# Minibinder design against a Lactobacillus DNA-binding helix-turn-helix protein

Target sequence: MKTETETEKMLDELTKDDPKLKEYAEQYSRQLDASVAVTKLRKKEGLSQQDLADKVNVSKSTIARIENGTMNPTLKMLDKIGMAVGKHLLISYN

Starting binder: SKEETLKKISETIELAIELMKQTDNEKVIKALKEIAIQLILIRDLIRTGKAEDAYKLFVKVYKELKKIIKKDKLKVKKANQ

Predicted structure:
Amino acid sequence: MKTETETEKMLDELTKDDPKLKEYAEQYSRQLDASVAVTKLRKKEGLSQQDLADKVNVSKSTIARIENGTMNPTLKMLDKIGMAVGKHLLISYN
Amino acid sequence: SKEETLKKISETIELAIELMKQTDNEKVIKALKEIAIQLILIRDLIRTGKAEDAYKLFVKVYKELKKIIKKDKLKVKKANQ
């Protein structure tokens, strides 16, 4: 792993006394992980957002909001998305 | 102004997220995610008036984003805005 950058160090110092802001940033980071995972899966399958939405039986806007990080998908939704393209959701803790 | 800067930060966050959709390169995706997270922290620091240095950090992070865009040939287009 690379060392912490100057930007990271300054941000850590400026935010060290605001644990709620740091918690929010971590939660948002996980939401973006889900966004990337759904986008990556969809593109790997050669599907448009509309194509995936049709396969999952949801609106295109639902897929778009998941992928642009404005919607936090439920576990059920992530599972449905995977199953629509023949994939199973795998979950682990590290 | 403070308001103009906050608006630009919000637009830059949206841009970083949109760019994450354009690539399969996991290192680039991770770097863009880190930029989005850093910008959220910077925006909050500016919004609440807690750190004048946050403006300098925005400039630095914005430059980092531009380097990624150029190096990885990402397209700057605001889809669905």
């Amino acid at each position: 792993m690379k060392t912490e950058t100057e930007t990271e160090k300054m941000l850590d110092e400026l935010t060290k006394d605001d644990p709620k802001l740091k918690e929010y940033a971590e939660q948002y980071s996980r939401q973006l992980d889900a966004s990337v995972a759904v986008t990556k899966l969809r593109k790997k399958e050669g599907l448009s957002q509309q194509d995936l939405a049709d396969k999952v039986n949801v609106s295109k806007s639902t897929i778009a909001r998941i992928e642009n990080g404005t919607m936090n998908p439920t576990l059920k939704m992530l599972d449905k998305i995977g199953m629509a393209v023949g994939k199973h959701l795998l979950i682990s803790y590290n | 102004s403070k308001e103009e800067t906050l608006k630009k930060i919000s637009e830059t966050i949206e841009l970083a997220i949109e760019l994450m959709k354009q690539t399969d390169n996991e290192k680039v995706i991770k770097a863009l995610k880190e930029i989005a997270i850093q910008l959220i922290l910077i925006r909050d620091l500016i919004r609440t008036g807690k750190a004048e240095d946050a403006y300098k950090l925005f400039v630095k992070v914005y430059k980092e984003l531009k380097k990624i865009i150029k190096k990885d040939k990402l397209k700057v287009k605001k889809a669905n805005q």

All structures and effects on binding described here were predicted computationally, not measured.

## Round 1: L57F

Leu57, in the binder's third helix, rested against the target's Thr7, Met10 and Leu11. With phenylalanine there, predicted binding was essentially unchanged, and the starting design remained the template. The ring met target Met10 and Leu14 instead, probably trading one hydrophobic contact for a comparable one.

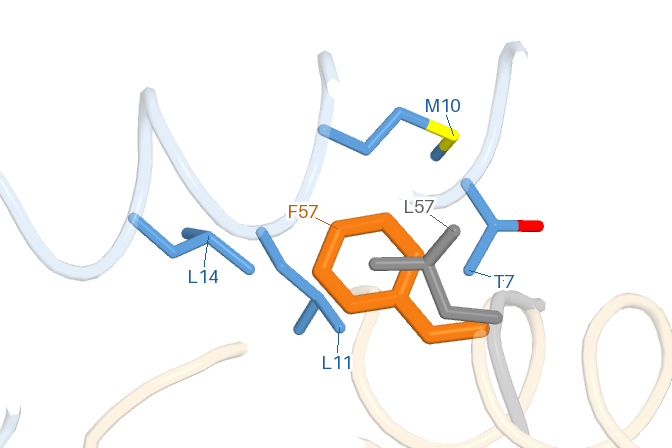
L57F beside target Thr7, Met10, Leu11 and Leu14, with the old side chain gray, the new one orange and target residues blue. In every panel, a dashed line is a polar contact in that particular model; the description keeps to bonds found in a majority of the models.

## Round 2: L45H

Leu45, in the binder's second helix, touched target Leu14 and Thr15. The histidine variant scored level with the template and was not kept. His45 stayed against Leu14 and hydrogen-bonded to its backbone, which may have offset the loss of nonpolar contact.

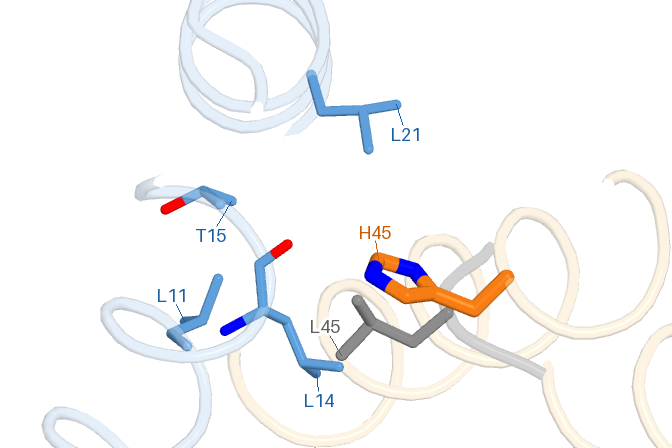
L45H with target Leu11, Leu14, Thr15 and Leu21.

## Round 3: K21V, L41M and V61Q

Lys21, in the binder's first helix, made a backbone hydrogen bond with target Lys43. Binder Leu41, in the second helix, lay among target Leu11, Leu21 and Ala25, and binder Val61, in the third, grazed target Thr7. Together the changes were predicted to be harmless but no help, so the template stood. Val21 met target Val36 and Thr39, Met41 kept leucine's partners, and Gln61 hydrogen-bonded to Thr7. Flexible methionine plausibly fitted the space leucine had filled.

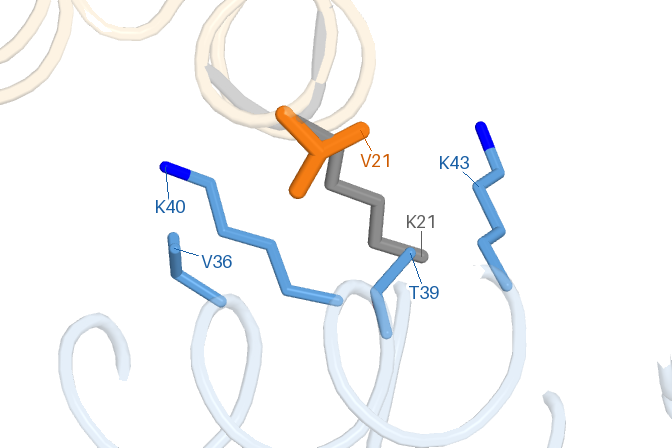
K21V with target Val36, Thr39, Lys40 and Lys43, the old binder laid onto the new pose.

## Round 4: M20L

Met20, in the binder's first helix, leaned on target Val36. Leucine ranked no better or worse and was not adopted. It kept the Val36 contact, although binder Ile29 lost its own, suggesting that either hydrophobic side chain could cover this spot.

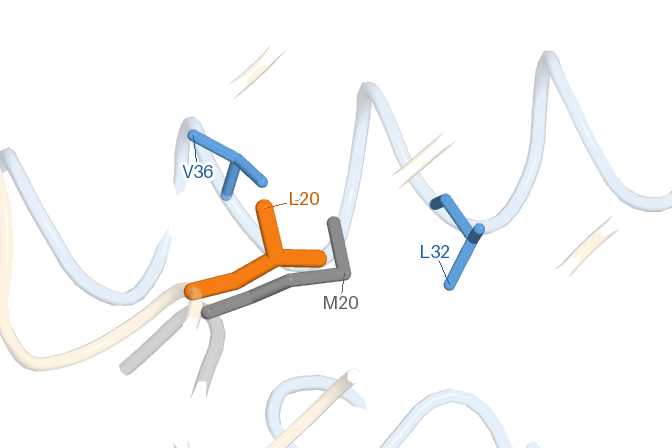
M20L with target Leu32 and Val36.

## Round 5: K33L, Q38L and V61H

Lys33, in the binder's second helix, formed a salt bridge with target Asp33, hydrogen-bonded to Ser29 and lay against Leu32. Binder Gln38 touched target Leu11, and binder Val61 brushed Thr7. This variant scored far below the template and was dropped. It could not be placed reliably on the target, so no new contacts could be read. Leucine cannot make lysine's polar bonds, a likely cost, but the three effects were not separated.

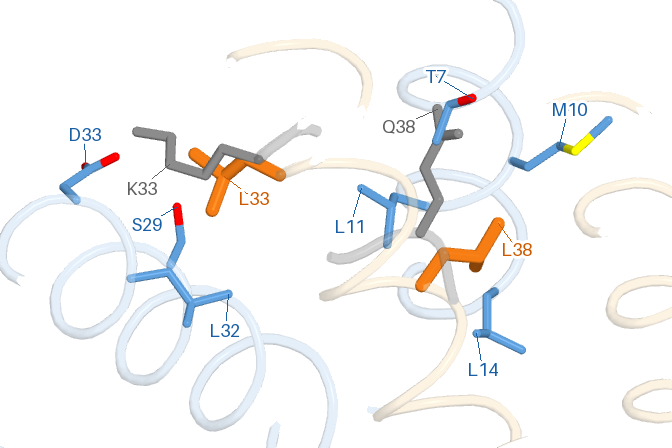
K33L and Q38L with target Thr7, Met10, Leu11, Leu14, Ser29, Leu32 and Asp33.

## Round 6: L41W

Binder Leu41 sat in the hydrophobic patch of target Leu11, Leu21 and Ala25. Tryptophan reduced predicted binding and was set aside. Its ring kept Leu11 and Ala25 and reached target Thr15 and Lys22, but left Leu21, while binder Ile42 lost Leu11. The indole was probably too bulky to settle where leucine had.

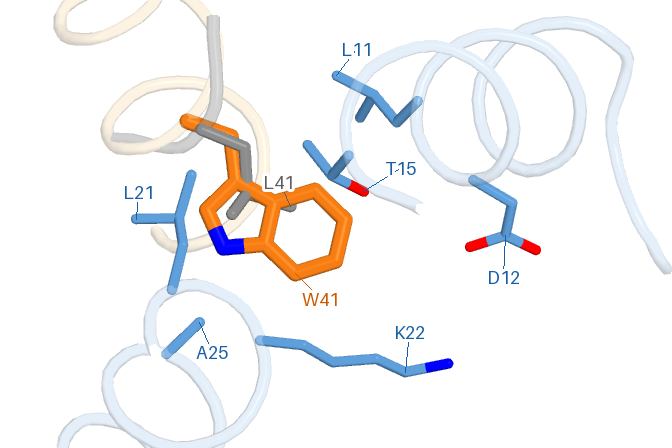
L41W with target Leu11, Asp12, Thr15, Leu21, Lys22 and Ala25.

## Round 7: L45S

Serine replaced binder Leu45, the neighbor of target Leu14 and Thr15. Predicted binding held steady, and the template stayed. Ser45 still touched Leu14, which binder Lys50 and Ala54 now also reached, and binder Leu41 picked up Thr15. Nearby residues apparently covered for the smaller side chain.

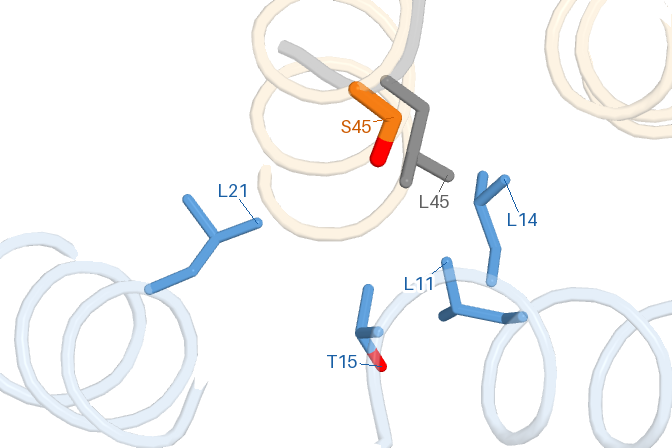
L45S with target Leu11, Leu14, Thr15 and Leu21.

## Round 8: K21Y, L41A and K50R

Binder Lys21 had its backbone hydrogen bond with target Lys43, and binder Leu41 filled the patch of target Leu11, Leu21 and Ala25. Lys50, in a binder loop, had no lasting partner on the target. The combination ranked far worse and was discarded. The binder shifted, with Tyr21 against target Lys40 and Lys43, Ala41 against Leu11 and Tyr28, and Arg50 just reaching Leu14. Alanine may have left the patch underfilled, though no change was tested alone.

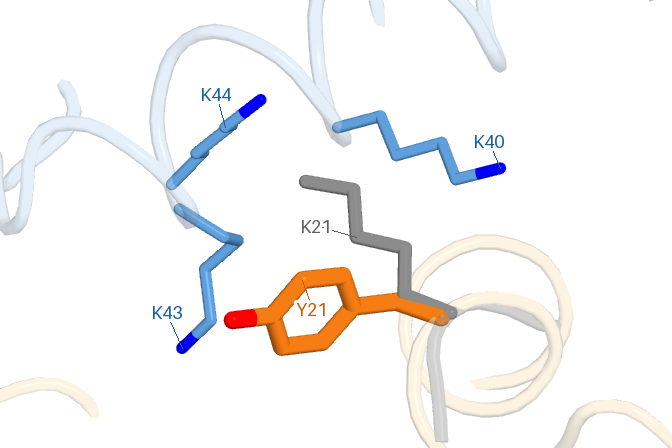
K21Y with target Lys40, Lys43 and Lys44, the old binder laid onto the new pose.

## Round 9: K33Y

Binder Lys33, which bonded to target Ser29 and Asp33 and touched Leu32, became tyrosine. This single change was predicted to be very harmful and was not kept. No trustworthy binding arrangement emerged. A rigid, uncharged ring cannot form the salt bridge to Asp33, and probably fitted poorly where a slender chain had been.

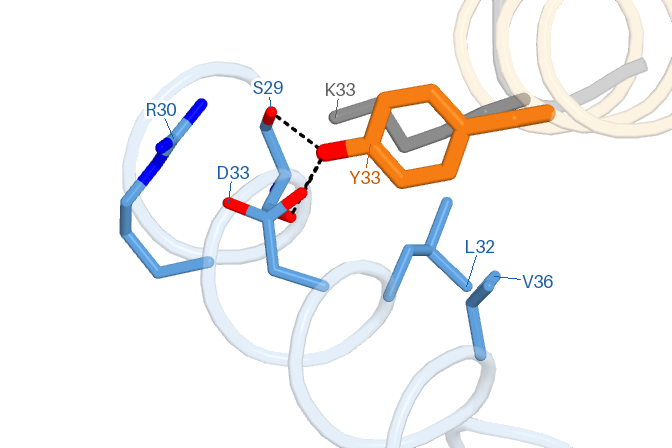
K33Y with target Ser29, Arg30, Leu32, Asp33 and Val36.

## Round 10: K33R

Arginine took the place of binder Lys33, the partner of target Ser29, Leu32 and Asp33. Predicted binding was weaker, so lysine stayed. Arg33 preserved the salt bridge and touched Ser29, but lost the hydrogen bond to it and the contact with Leu32. Positive charge alone seemed insufficient, and lysine's shape probably mattered too.

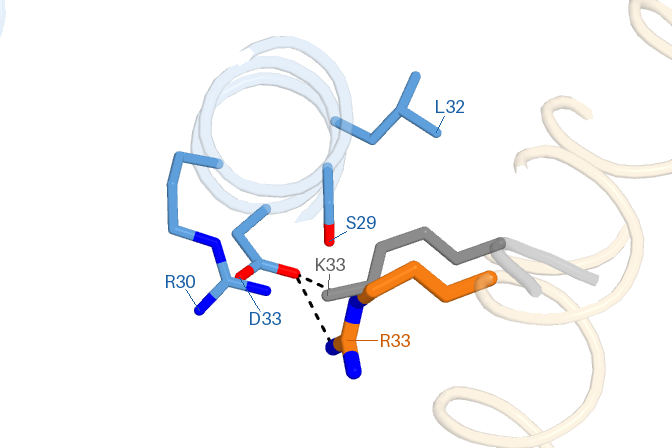
K33R with target Ser29, Arg30, Leu32 and Asp33.

## Round 11: I17F, L41I and E64D

Ile17, in the binder's first helix, touched target Leu32 and Asn68. Binder Leu41 met target Leu11, Leu21 and Ala25, while Glu64, in the binder's third helix, made no consistent contact. The set scored below the template and was dropped. Phe17 spread further, onto target Ser35, Val36, Glu67 and Gly69, Ile41 kept leucine's partners, and Asp64 stayed clear. These contacts did not explain the decline, although isoleucine and aspartate both favor helices less than the residues they replaced.

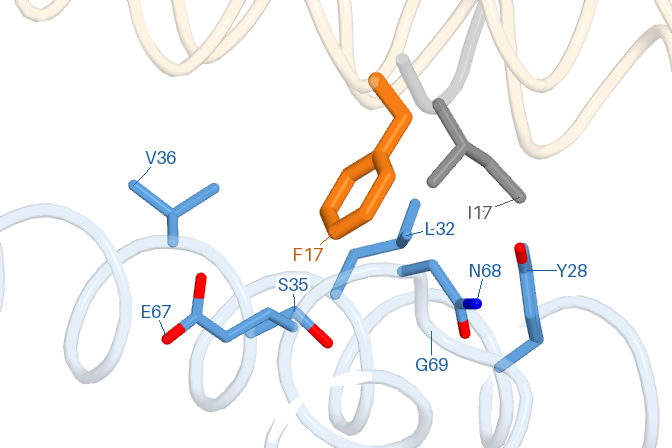
I17F with target Tyr28, Leu32, Ser35, Val36, Glu67, Asn68 and Gly69.

## Round 12: D44L

Asp44, in the binder's second helix, touched target Leu21 and lay near the similarly negative target Asp18. Leucine improved predicted binding, and this design became the template. Leu44 kept Leu21 and added target Tyr24. The gain probably came from removing charge repulsion and giving two hydrophobic residues a nonpolar partner. Elsewhere, binder Asp24 took over from Glu26 in a salt bridge to target Lys40.

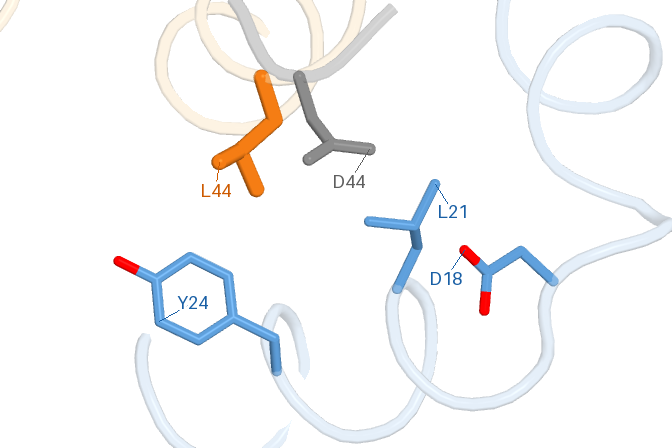
D44L with target Asp18, Leu21 and Tyr24.

## Round 13: L57A

Binder Leu57, lying against target Thr7, Met10 and Leu11, was cut back to alanine. The variant ranked alongside the D44L template and did not replace it. Ala57 only skimmed target Met10 and Leu14, while binder Gln38 gained a hydrogen bond to Thr7. With both phenylalanine and alanine tolerated, this side chain seemed to contribute little.

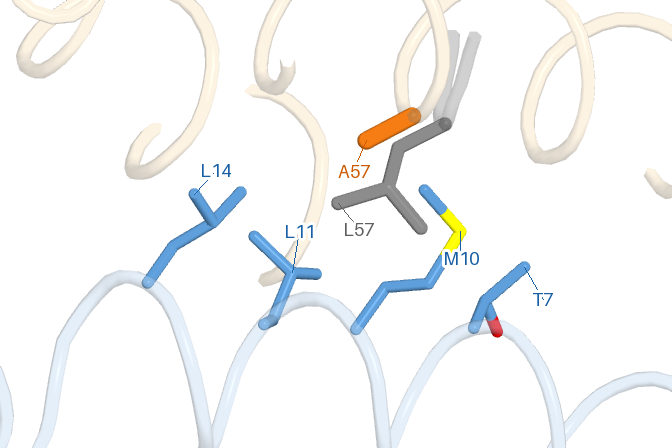
L57A with target Thr7, Met10, Leu11 and Leu14.

## Round 14: V61S

In the template, binder Val61 rested on target Thr7. The serine variant scored above it and became the new template. Ser61 itself made only faint contact with target Met10, but the binder's second helix gained interactions: Lys30 formed a salt bridge with target Glu8, Ala31 touched Thr7, and Glu34 hydrogen-bonded to Thr7. Some hydrophobic contacts of binder Ile40, Leu41 and Leu45 were lost. The smaller residue may have helped indirectly, by letting the helices settle differently around Thr7.

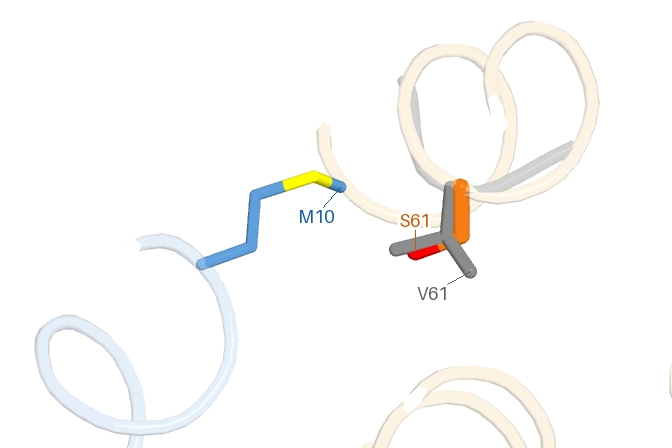
V61S with target Met10, the old binder laid onto the new pose.

## Round 15: I40Y, E64M and D72N

Ile40, in the binder's second helix, touched target Tyr28. In its third helix, Glu64 now lay along target Glu6, Thr7 and Met10, and Asp72 stood away from the target. The three changes left predicted binding effectively unchanged and were not carried forward. Tyr40 and Met64 kept their predecessors' partners and Asn72 found none, consistent with an interface that had changed little.

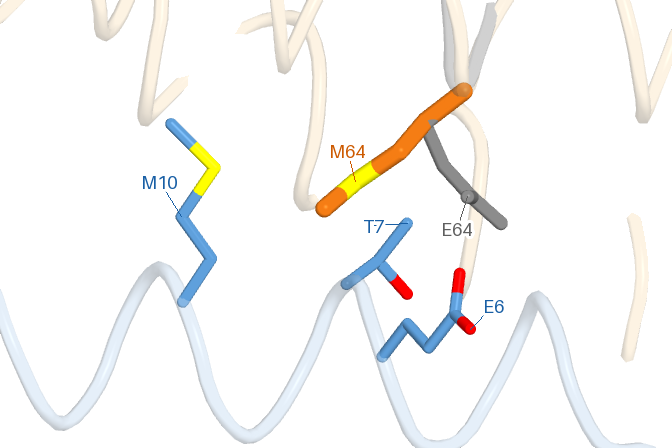
E64M with target Glu6, Thr7 and Met10.

## Round 16: L45F

Binder Leu45 by now contacted target Leu21. Phenylalanine was predicted to be neutral, and the template was retained. The ring simply took over the Leu21 contact. After histidine and serine, this was further evidence that the position was indifferent to size and polarity.

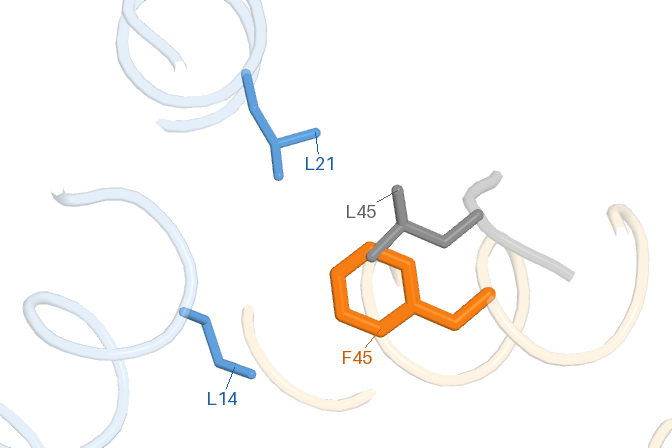
L45F with target Leu14 and Leu21.

## Round 17: I17K, Q22E and E64L

Binder Ile17 touched target Leu32 and Asn68, Gln22 in the same binder helix had no regular target contact, and binder Glu64 lay against target Glu6, Thr7 and Met10. Predicted binding was stronger, and all three changes entered the template. Lys17 kept both neighbors and added hydrogen bonds to Asn68, including its backbone. Glu22 remained out of contact, Leu64 kept glutamate's partners, and binder Ile68 reached target Thr3.

Lysine's hydrocarbon stem and charged tip plausibly suited a half-polar site, while leucine removed a negative charge beside Glu6. However, methionine had also removed that charge in round 15 without a net gain, and no single change could be credited.

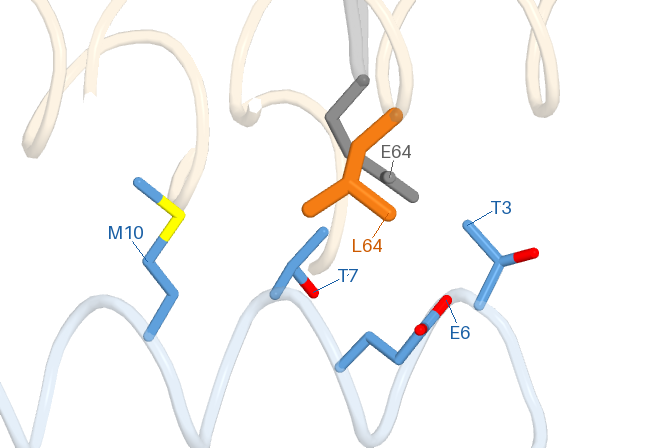
E64L with target Thr3, Glu6, Thr7 and Met10.

## Round 18: K21N, K33V and Q38F

Binder Lys21 touched target Thr39 and hydrogen-bonded to the backbone of Glu67. Binder Lys33 engaged target Ser29, Leu32 and Asp33, and binder Gln38 lay against target Met10 and Leu11, hydrogen-bonding to the latter's backbone. The variant scored far below the template and was dropped. Asn21 kept only Thr39, Val33 kept only Leu32, and Phe38 covered Met10, Leu11 and Leu14. All three had lost their polar bonds. Earlier rounds made K33V a likely contributor, though it was not isolated.

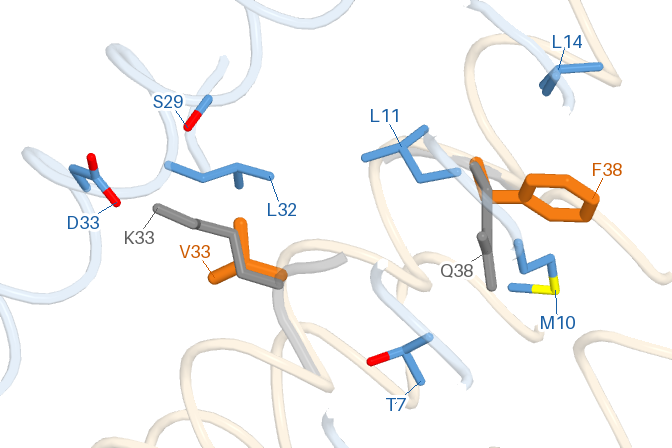
Q38F and K33V with target Thr7, Met10, Leu11, Leu14, Ser29, Leu32 and Asp33.

## The resulting design

The best design was the template from round 17, carrying I17K, Q22E, D44L, V61S and E64L. It ranked far better than the start, and its interface was predicted with confidence.

Final binder: SKEETLKKISETIELAKELMKETDNEKVIKALKEIAIQLILIRLLIRTGKAEDAYKLFVKSYKLLKKIIKKDKLKVKKANQ

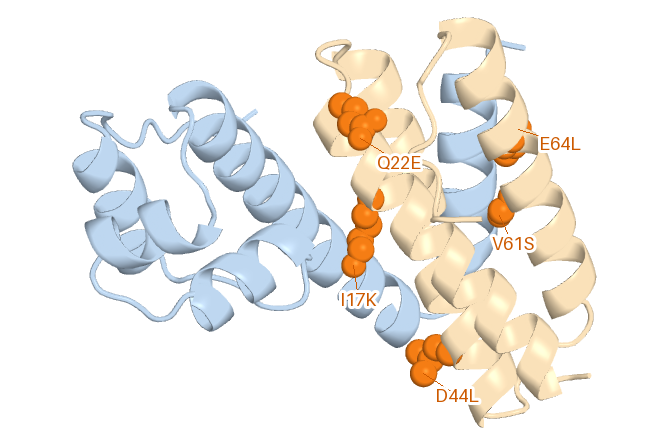
The whole final complex, target pale blue and binder pale orange, with side chains that differ from the start as orange spheres.

## What the target wants from a binder

The predictions favored an interface built on the binder's second helix. Binder Lys33, bonded to target Ser29 and Asp33, was the clearest requirement, since every variant replacing it ranked worse, even arginine. Binder Ile37, Ile40, Leu41 and Leu44 covered the hydrophobic surface of target Leu11, Leu14, Tyr24, Ala25 and Tyr28, although Ile37 was never varied. A medium-sized nonpolar residue suited position 41, and leucine was preferred to aspartate at 44.

On the flanking helices, the predictions favored a small serine at binder position 61. Lys17 beside target Asn68 and Leu64 beside target Met10 were supported only as part of a group. Binder positions 45 and 57 accepted varied side chains, and 20 accepted methionine or leucine.

The predictions argued against replacing binder Lys33, putting tryptophan at position 41, or placing a negative charge near target Asp18. Additional nonpolar contact did not by itself improve predicted binding, especially where polar bonds were given up for it.